# Side chains at a minibinder interface

The target is the probable nicotinate-nucleotide adenylyltransferase of Buchnera aphidicola subsp. Acyrthosiphon pisum.

Target sequence: MKKLCAIFGGNFDPIHYGHINLAEKLAKDISIKKIILLPNNYPPHRNKTQTSISDKIKMIKLAIHNNPLFEISYLETKKNNIFYTIDTLKKIRKKISHLEPLCFIIGEDNLQTFYLWKNWREILLYSHLLIYPRKHKKQKNDELEKWIHSNTVYDCNLLHKQPCGLIFFSHAPCINISSSRIRKNYFYGKNSHSLLPSIVNNYILLKKLYYTNQ

Starting minibinder: MSEKRAKDIAEIFADMLDEEEIFKDPEKQRSIAAEFVRSGMGADGVDPEDLSEETWRSLYVLSFFAKSLGLTKEDARKIFRARKRILRARR

Predicted structure:
């Protein structure tokens, strides 16, 4: 039986139960063997965060330290680089068997602007798209909508039968946890303990992350 | 806790030992490290009344995370021993 892997990209600033519990639910529902967390090194020209990529990586490692479902990838962590998902997927595909099924996980919110992604039509040459529920504003793009419709399947078992090319919409519940709310909670001295792993909370407290306006 | 898990945690904690921002209250933090040793959570052969700077910093960081990791005394000792090996290898 082929083993399905999935890529979960994000800022993870910090990682929280919105990421972890969602990924575990997707893995259970779809029989995903491995979830590769792909933190990005957000471009410095925005300069809205004080959190280093090193701190984000450490928080992820602490969060997943005893969970064999998860791995971490450093492919988008190099300082001062702009990373495009299509290029990262090409690199990941080279590292795994070309026959191994691969999903790229994105939220419905990010799907609405998928037509802005570099070479977005070609992403299905390297992976499936696994879409999870997320609050979003509908955006109209006829080409995107037709492309989504043409590639969508409704049976998650099909994701295991080929390496790439399919779009699947998960029925996982919408999880209302965001990194930005958590960062604000730390800034104002509010409790975020239930929203992320205790070990990550302790890292944030010890390093005094998010106590300045970000 | 497995030896692999203990090593992973010890590596993260070892990276913290050079961050002076963490160690801004050394008198209080050394006292916390000493109490951690007295509770039986410290390393074998560590005297709580004579802690080197490297040792008390390591124990303070470990104590700060101990509750969230659910550490038993044996788990804390595994992490502390792994820390010694990591720091020796980095010298």
């Amino acid at each position: 039986m082929k083993k399905l892997c999935a890529i979960f990209g994000g800022n993870f600033d910090p990682i929280h139960y919105g990421h972890i519990n969602l990924a575990e639910k997707l893995a259970k529902d779809i029989s995903i063997k491995k979830i590769i967390l792909l933190p990005n090194n957000y471009p410095p020209h925005r300069n809205k965060t004080q959190t280093s990529i090193s701190d984000k990586i450490k928080m992820i490692k602490l969060a997943i330290h005893n969970n064999p479902l998860f791995e971490i990838s450093y492919l988008e962590t190099k300082k001062n680089n702009i990373f495009y998902t299509i290029d990262t997927l090409k690199k990941i595909r080279k590292k795994i068997s070309h026959l191994e099924p691969l999903c790229f996980i994105i939220g419905e919110d990010n799907l609405q602007t998928f037509y802005l992604w570099k070479n977005w039509r070609e992403i299905l040459l390297y992976s499936h798209l696994l879409i999870y529920p997320r609050k979003h504003k509908k955006q109209k793009n006829d080409e995107l909508e037709k492309w989504i419709h043409s590639n969508t399947v409704y049976d998650c078992n099909l994701l295991h039968k080929q390496p790439c090319g399919l779009i699947f919409f998960s029925h996982a519940p919408c999880i209302n946890i965001s990194s930005s709310r958590i960062r604000k909670n730390y800034f104002y001295g509010k409790n975020s303990h239930s929203l992320l792993p205790s070990i990550v909370n302790n890292y944030i407290l010890l390093k005094k992350l998010y106590y300045t306006n970000q | 806790m497995s030896e692999k898990r203990a090593k992973d945690i010890a590596e993260i904690f070892a990276d913290m030992l050079d961050e002076e921002e963490i160690f801004k209250d050394p008198e209080k933090q050394r006292s916390i490290a000493a109490e951690f040793v007295r509770s039986g959570m410290g390393a074998d052969g560590v005297d709580p009344e004579d802690l080197s700077e490297e040792t008390w910093r390591s124990l303070y960081v470990l104590s700060f995370f101990a509750k969230s990791l659910g550490l038993t005394k044996e788990d804390a000792r595994k992490i502390f021993r792994a820390r010694k090996r990591i720091l020796r290898a980095r010298r």

All structures and outcomes here are computed by a structure prediction model, not measured, and real binding may differ.

## The first helix and its neighbours

Is predicted binding preserved in the Arg5Gln + Leu71Ala variant?

Prediction: Preserved and improved, making this the working design. In the binder's first helix, Arg5 rests against target His65, whereas Gln5 only grazes His65 and Asn66. Binder loop position 71 has no lasting target contact as Leu or Ala. The contacts do not explain the gain.

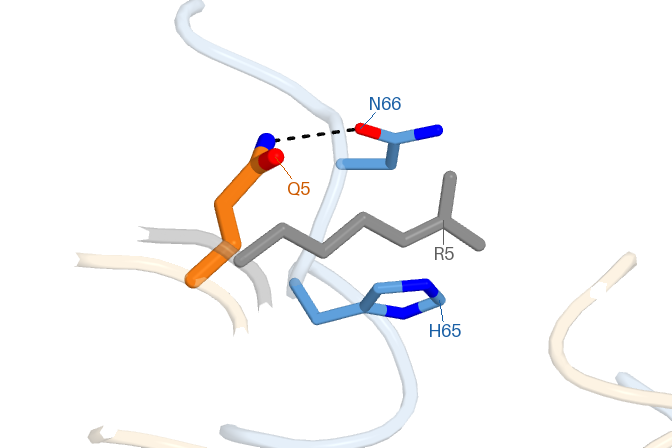
Arg5Gln beside target His65 and Asn66, with the old side chain gray, the new one orange and target residues blue. In every panel, a dashed line is a polar contact in that particular model; the description keeps to bonds found in a majority of the models.

How would you characterise the impact of Ile12Phe + Phe64Trp + Ser68His on the modelled complex?

Prediction: It is greatly destabilised, with no reliable placement of the binder. In the working design, Ile12 lies against target Lys58, Lys61 and Leu62. From the third helix, Phe64 covers target Asn202 and Leu206, while Ser68 touches Ser198 and Ile199 and hydrogen-bonds to Asn202. All three replacements are bulkier, so crowding is plausible.

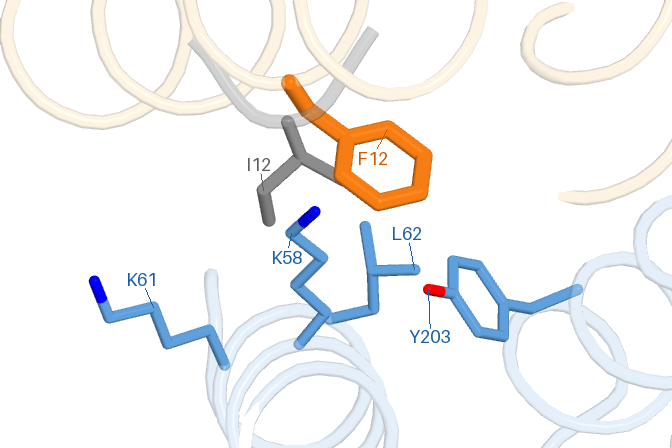
Ile12Phe, overlaid on the earlier pose, near target Lys58, Lys61, Leu62 and Tyr203.

True or false: Glu19Asp + Glu35Ser is expected to bind less tightly than the working design.

Prediction: False; it binds more tightly, and both swaps carry forward. Binder loop residue Glu19 leans on target Lys207 in the working design, and the shorter Asp forms a salt bridge with it. That pairing may help, although Glu also makes it in the starting model. Position 35, in the second helix, stays off the interface but could contribute indirectly.

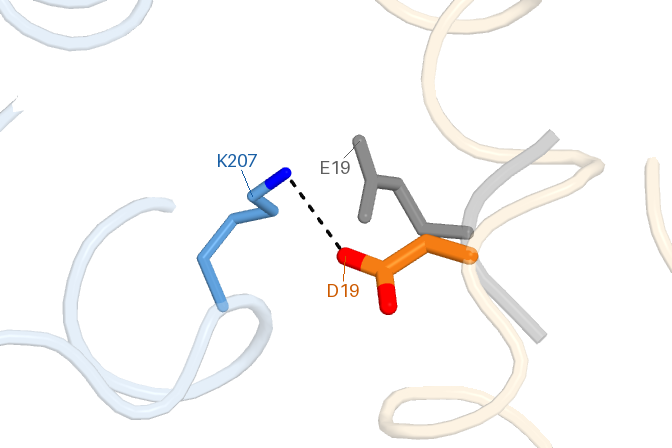
Glu19Asp beside target Lys207.

Does Ile9His + Asp15Lys improve or worsen predicted binding?

Prediction: It worsens it greatly, leaving no trustworthy pose. Binder Ile9 normally sits against target His65, and Asp15 forms a salt bridge with target Lys58. His makes the first site more polar, and Lys puts like charges together at the second. Either could be responsible.

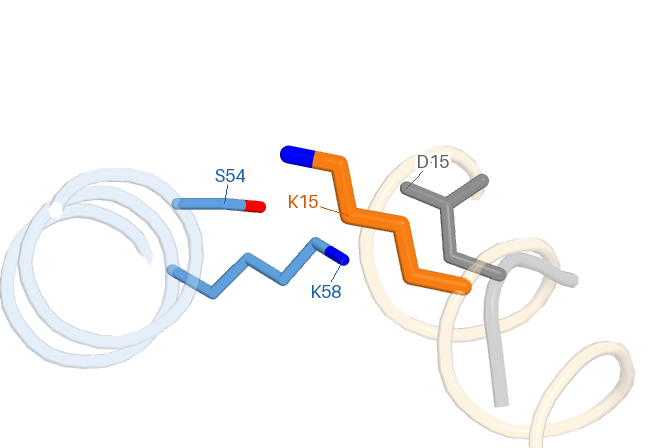
Asp15Lys, overlaid on the earlier pose, near target Ser54 and Lys58.

## The loop beside target Lys207

How does Asp19Glu + Tyr60Phe + Lys67Asp alter modelled recognition of the target?

Prediction: Recognition worsens, so the working design stands. Binder Glu19 keeps the salt bridge to target Lys207 and adds packing against it. Binder position 60 brushes target Leu206 with or without its hydroxyl, and position 67 has no stable target contact. These contacts offer no reason for the decline.

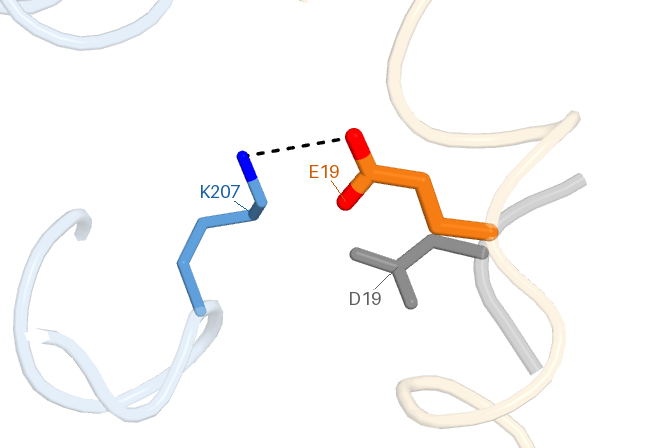
Asp19Glu beside target Lys207.

Evaluate Asp19Glu + Lys67Asp + Arg83Met: is the predicted binder better, worse or equivalent?

Prediction: Better, and it becomes the working design. Binder Glu19 again adds packing to the salt bridge with target Lys207, while position 67 and fourth-helix position 83 remain off the interface. The previous variant shares two of these swaps, so the difference lies in keeping Tyr60, gaining Met83, or both. The contacts cannot say which.

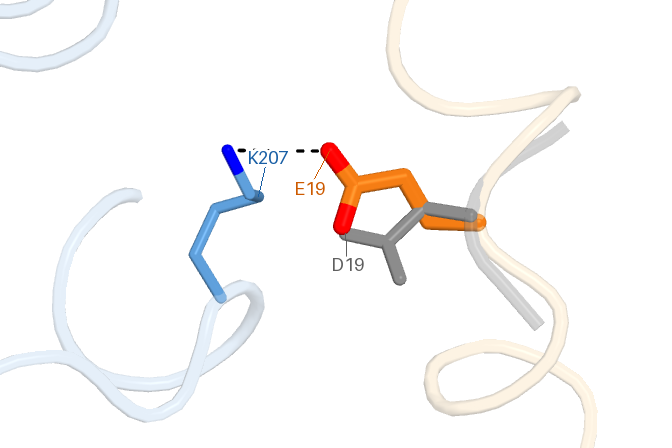
Asp19Glu with target Lys207.

## The hydrophobic centre and its edges

Is predicted binding preserved with Asp15Glu + Phe65His?

Prediction: No, it is sharply reduced, and the binder's position becomes uncertain. In the working design, third-helix Phe65 nestles among target Ile199, Asn202, Tyr203 and Leu206. A smaller, polar ring probably suits this largely hydrophobic patch poorly. Binder Glu15 keeps the charge of Asp, but its extra length might disturb the pairing with target Lys58.

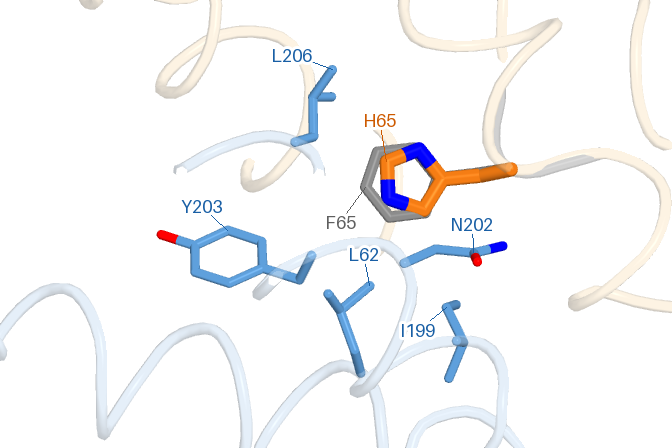
Phe65His among target Leu62, Ile199, Asn202, Tyr203 and Leu206.

What is the expected impact of Gln5Asn + Glu19Asn + Ile22Glu on the bound state?

Prediction: It is strongly destabilised. Binder Gln5 hydrogen-bonds to the backbone of target His65 in the working design, and Asn keeps that bond while adding packing. However, neutral Asn19 loses the salt bridge and packing with target Lys207, and binder Met16 also loses touch with that lysine. In the binder loop, Glu22 still meets target Leu206, but sets a charge where Ile offered hydrocarbon. The loop swaps seem the likelier causes.

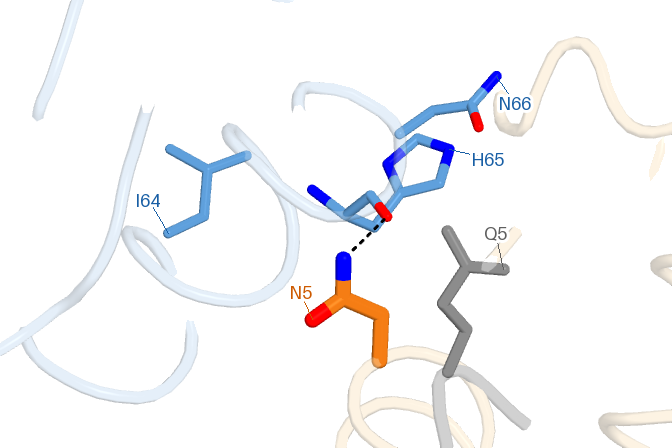
Gln5Asn near target Ile64, His65 and Asn66.

True or false: Gln5Asn + Tyr60Leu + Phe65Asn is predicted to bind less tightly than the working design.

Prediction: True, far less tightly. Binder Asn5 retains the backbone hydrogen bond. Binder Asn65 still touches target Ile199 and hydrogen-bonds to Asn202, but gives up the ring's contacts with Tyr203 and Leu206. Target Leu206 also loses binder Ile22 and the light touch of position 60. One new hydrogen bond apparently cannot replace so much hydrophobic packing.

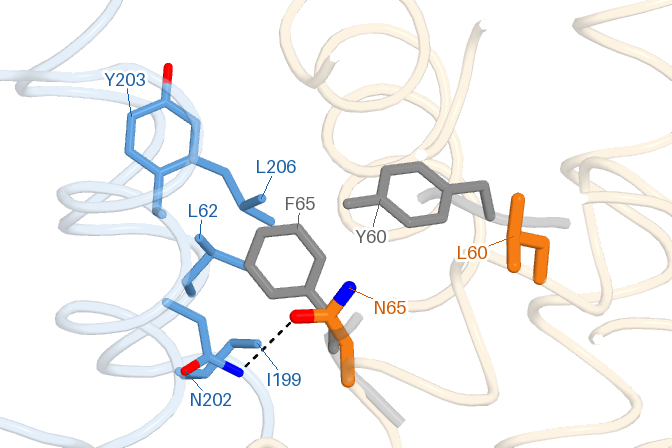
Phe65Asn and Tyr60Leu near target Leu62, Ile199, Asn202, Tyr203 and Leu206.

Can you tell whether Gln5Arg + Met16Gly + Phe64Leu improves or worsens modelled binding?

Prediction: It worsens it severely, and no dependable pose emerges. Binder Met16 ordinarily spans target Tyr203, Leu206 and Lys207; Gly removes that side chain and may loosen the first helix. Leu64 offers target Asn202 and Leu206 less surface than Phe. Arg5 replaces a hydrogen-bonding Gln, but the starting design accommodates it, so the other swaps are more suspect.

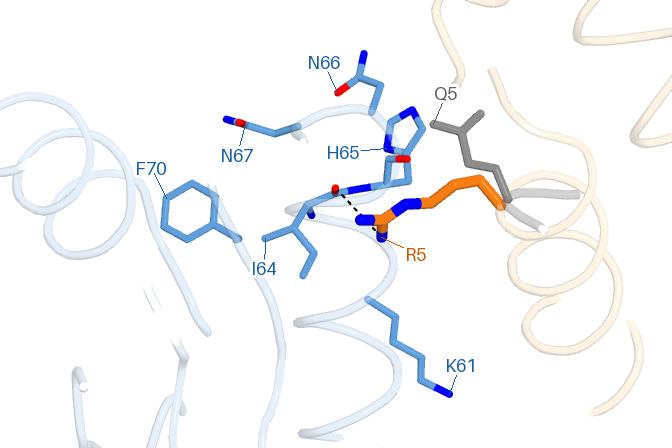
Gln5Arg near target Lys61, Ile64, His65, Asn66, Asn67 and Phe70.

How does Phe13His + Ser68Lys change predicted recognition?

Prediction: Recognition becomes much worse, with the binding arrangement unresolved. Binder Phe13 only skims target Leu62, so it may mainly support the binder's own fold. Ser68 fits against target Ser198 and Ile199 and hydrogen-bonds to Asn202. Like His earlier, Lys may be too large there, although neither is tested alone.

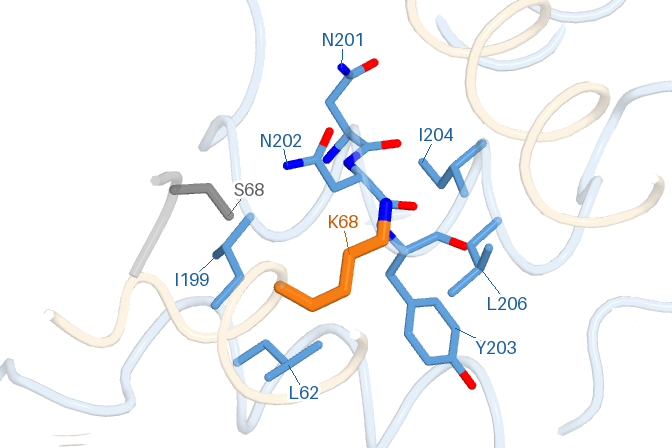
Ser68Lys, overlaid on the earlier pose, near target Leu62, Ile199, Asn201, Asn202, Tyr203, Ile204 and Leu206.

Evaluate Phe13Met + Val61Arg + Phe65Leu: is the expected binder better, worse or equivalent?

Prediction: Much worse, and the model cannot place it with confidence. Binder Leu65 stays hydrophobic but lacks the flat ring that reaches target Ile199, Asn202, Tyr203 and Leu206. Binder Phe13 hardly meets the target and Val61 makes no sustained contact, so replacing them might instead upset packing between the binder's helices.

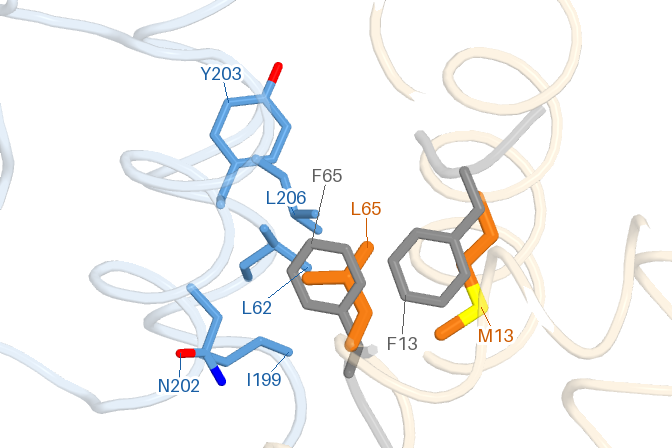
Phe65Leu and Phe13Met near target Leu62, Ile199, Asn202, Tyr203 and Leu206.

Does the Asp15Lys + Phe65Tyr variant preserve predicted binding?

Prediction: No, it falls steeply, without a credible pose. Binder Lys15 again reverses the charge facing target Lys58. Tyr65 keeps the ring, but its hydroxyl may fit poorly in the patch around target Ile199 and Tyr203. The two effects cannot be separated.

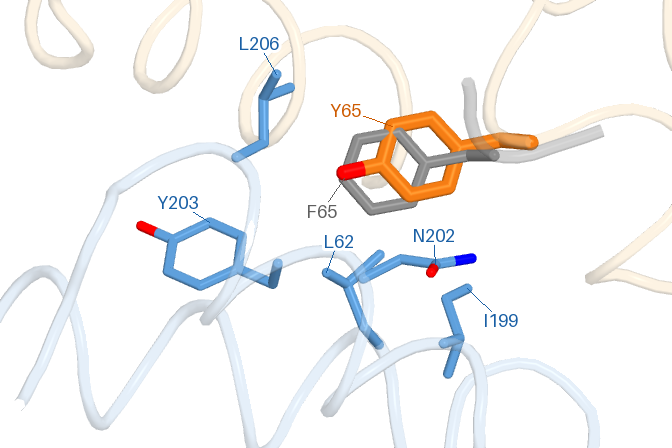
Phe65Tyr, overlaid on the earlier pose, among target Leu62, Ile199, Asn202, Tyr203 and Leu206.

## Around target Lys58 and His65

How would you describe the effect of Gln5Thr + Asp15Trp on the computed bound state?

Prediction: It is heavily destabilised. Binder Thr5 touches target His65 without Gln's backbone hydrogen bond, and Trp15 lies against target Lys58 without Asp's salt bridge. Binder Ile12 also loses contact with target Tyr203. Packing alone seems a poor substitute for these polar interactions.

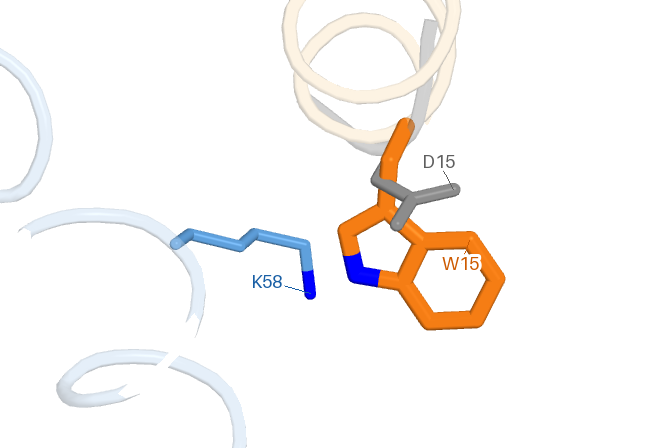
Asp15Trp beside target Lys58.

True or false: Ile9Tyr + Phe64Leu is expected to bind less tightly than the working design.

Prediction: True, by a wide margin, and its pose is unreliable. Tyr may be too bulky where binder Ile9 meets target His65, while Leu64 may cover target Asn202 and Leu206 less well than Phe. Neither swap is isolated.

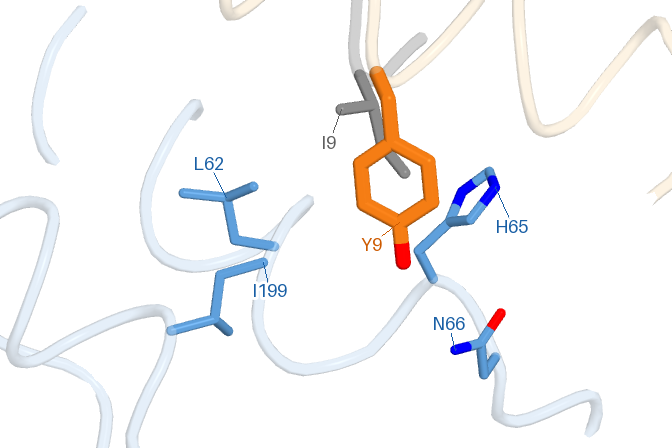
Ile9Tyr near target Leu62, His65, Asn66 and Ile199.

## What this target wants

The best design overall is the working design reached with Asp19Glu + Lys67Asp + Arg83Met. It differs from the start by Arg5Gln + Glu35Ser + Lys67Asp + Leu71Ala + Arg83Met, and is predicted to bind far better, with a confidently modelled interface. Of those five positions, only 5 contacts the target, so contacts leave much of the gain unexplained.

Final sequence: MSEKQAKDIAEIFADMLDEEEIFKDPEKQRSIAASFVRSGMGADGVDPEDLSEETWRSLYVLSFFADSLGATKEDARKIFRAMKRILRARR

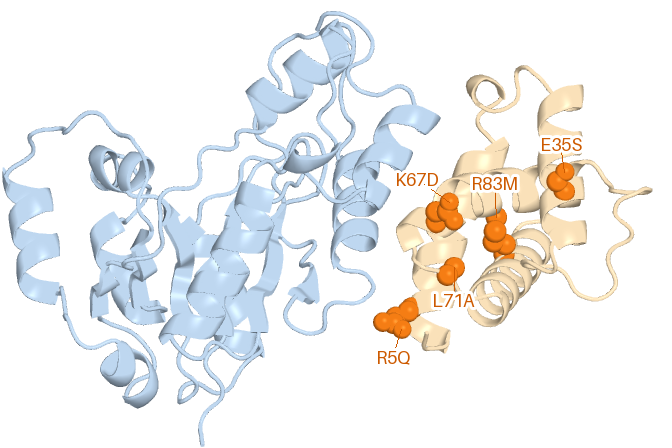
The whole final complex, with the target pale blue, the binder pale orange and side chains that differ from the start as orange spheres.

The predictions favor a hydrophobic centre, with binder Phe65, Phe64, Met16 and Ile22 covering the target surface formed by Ile199, Asn202, Tyr203 and Leu206. Binder Ile9 and Leu69 lie against target His65, and Ile12 against Lys58, Lys61, Leu62 and Tyr203.

Around that centre, they favor binder Asp15 opposite target Lys58, Glu or Asp at 19 opposite Lys207, Gln5 by the backbone of His65, and a small, hydrogen-bonding Ser68 beside Asn202.

They disfavor losing either acid, adding bulk at binder positions 9, 12 or 68, trimming Met16, putting a charge at 22, and replacing Phe13, Phe64 or Phe65, even with similar residues. Because every variant combines swaps, each of these preferences remains an inference.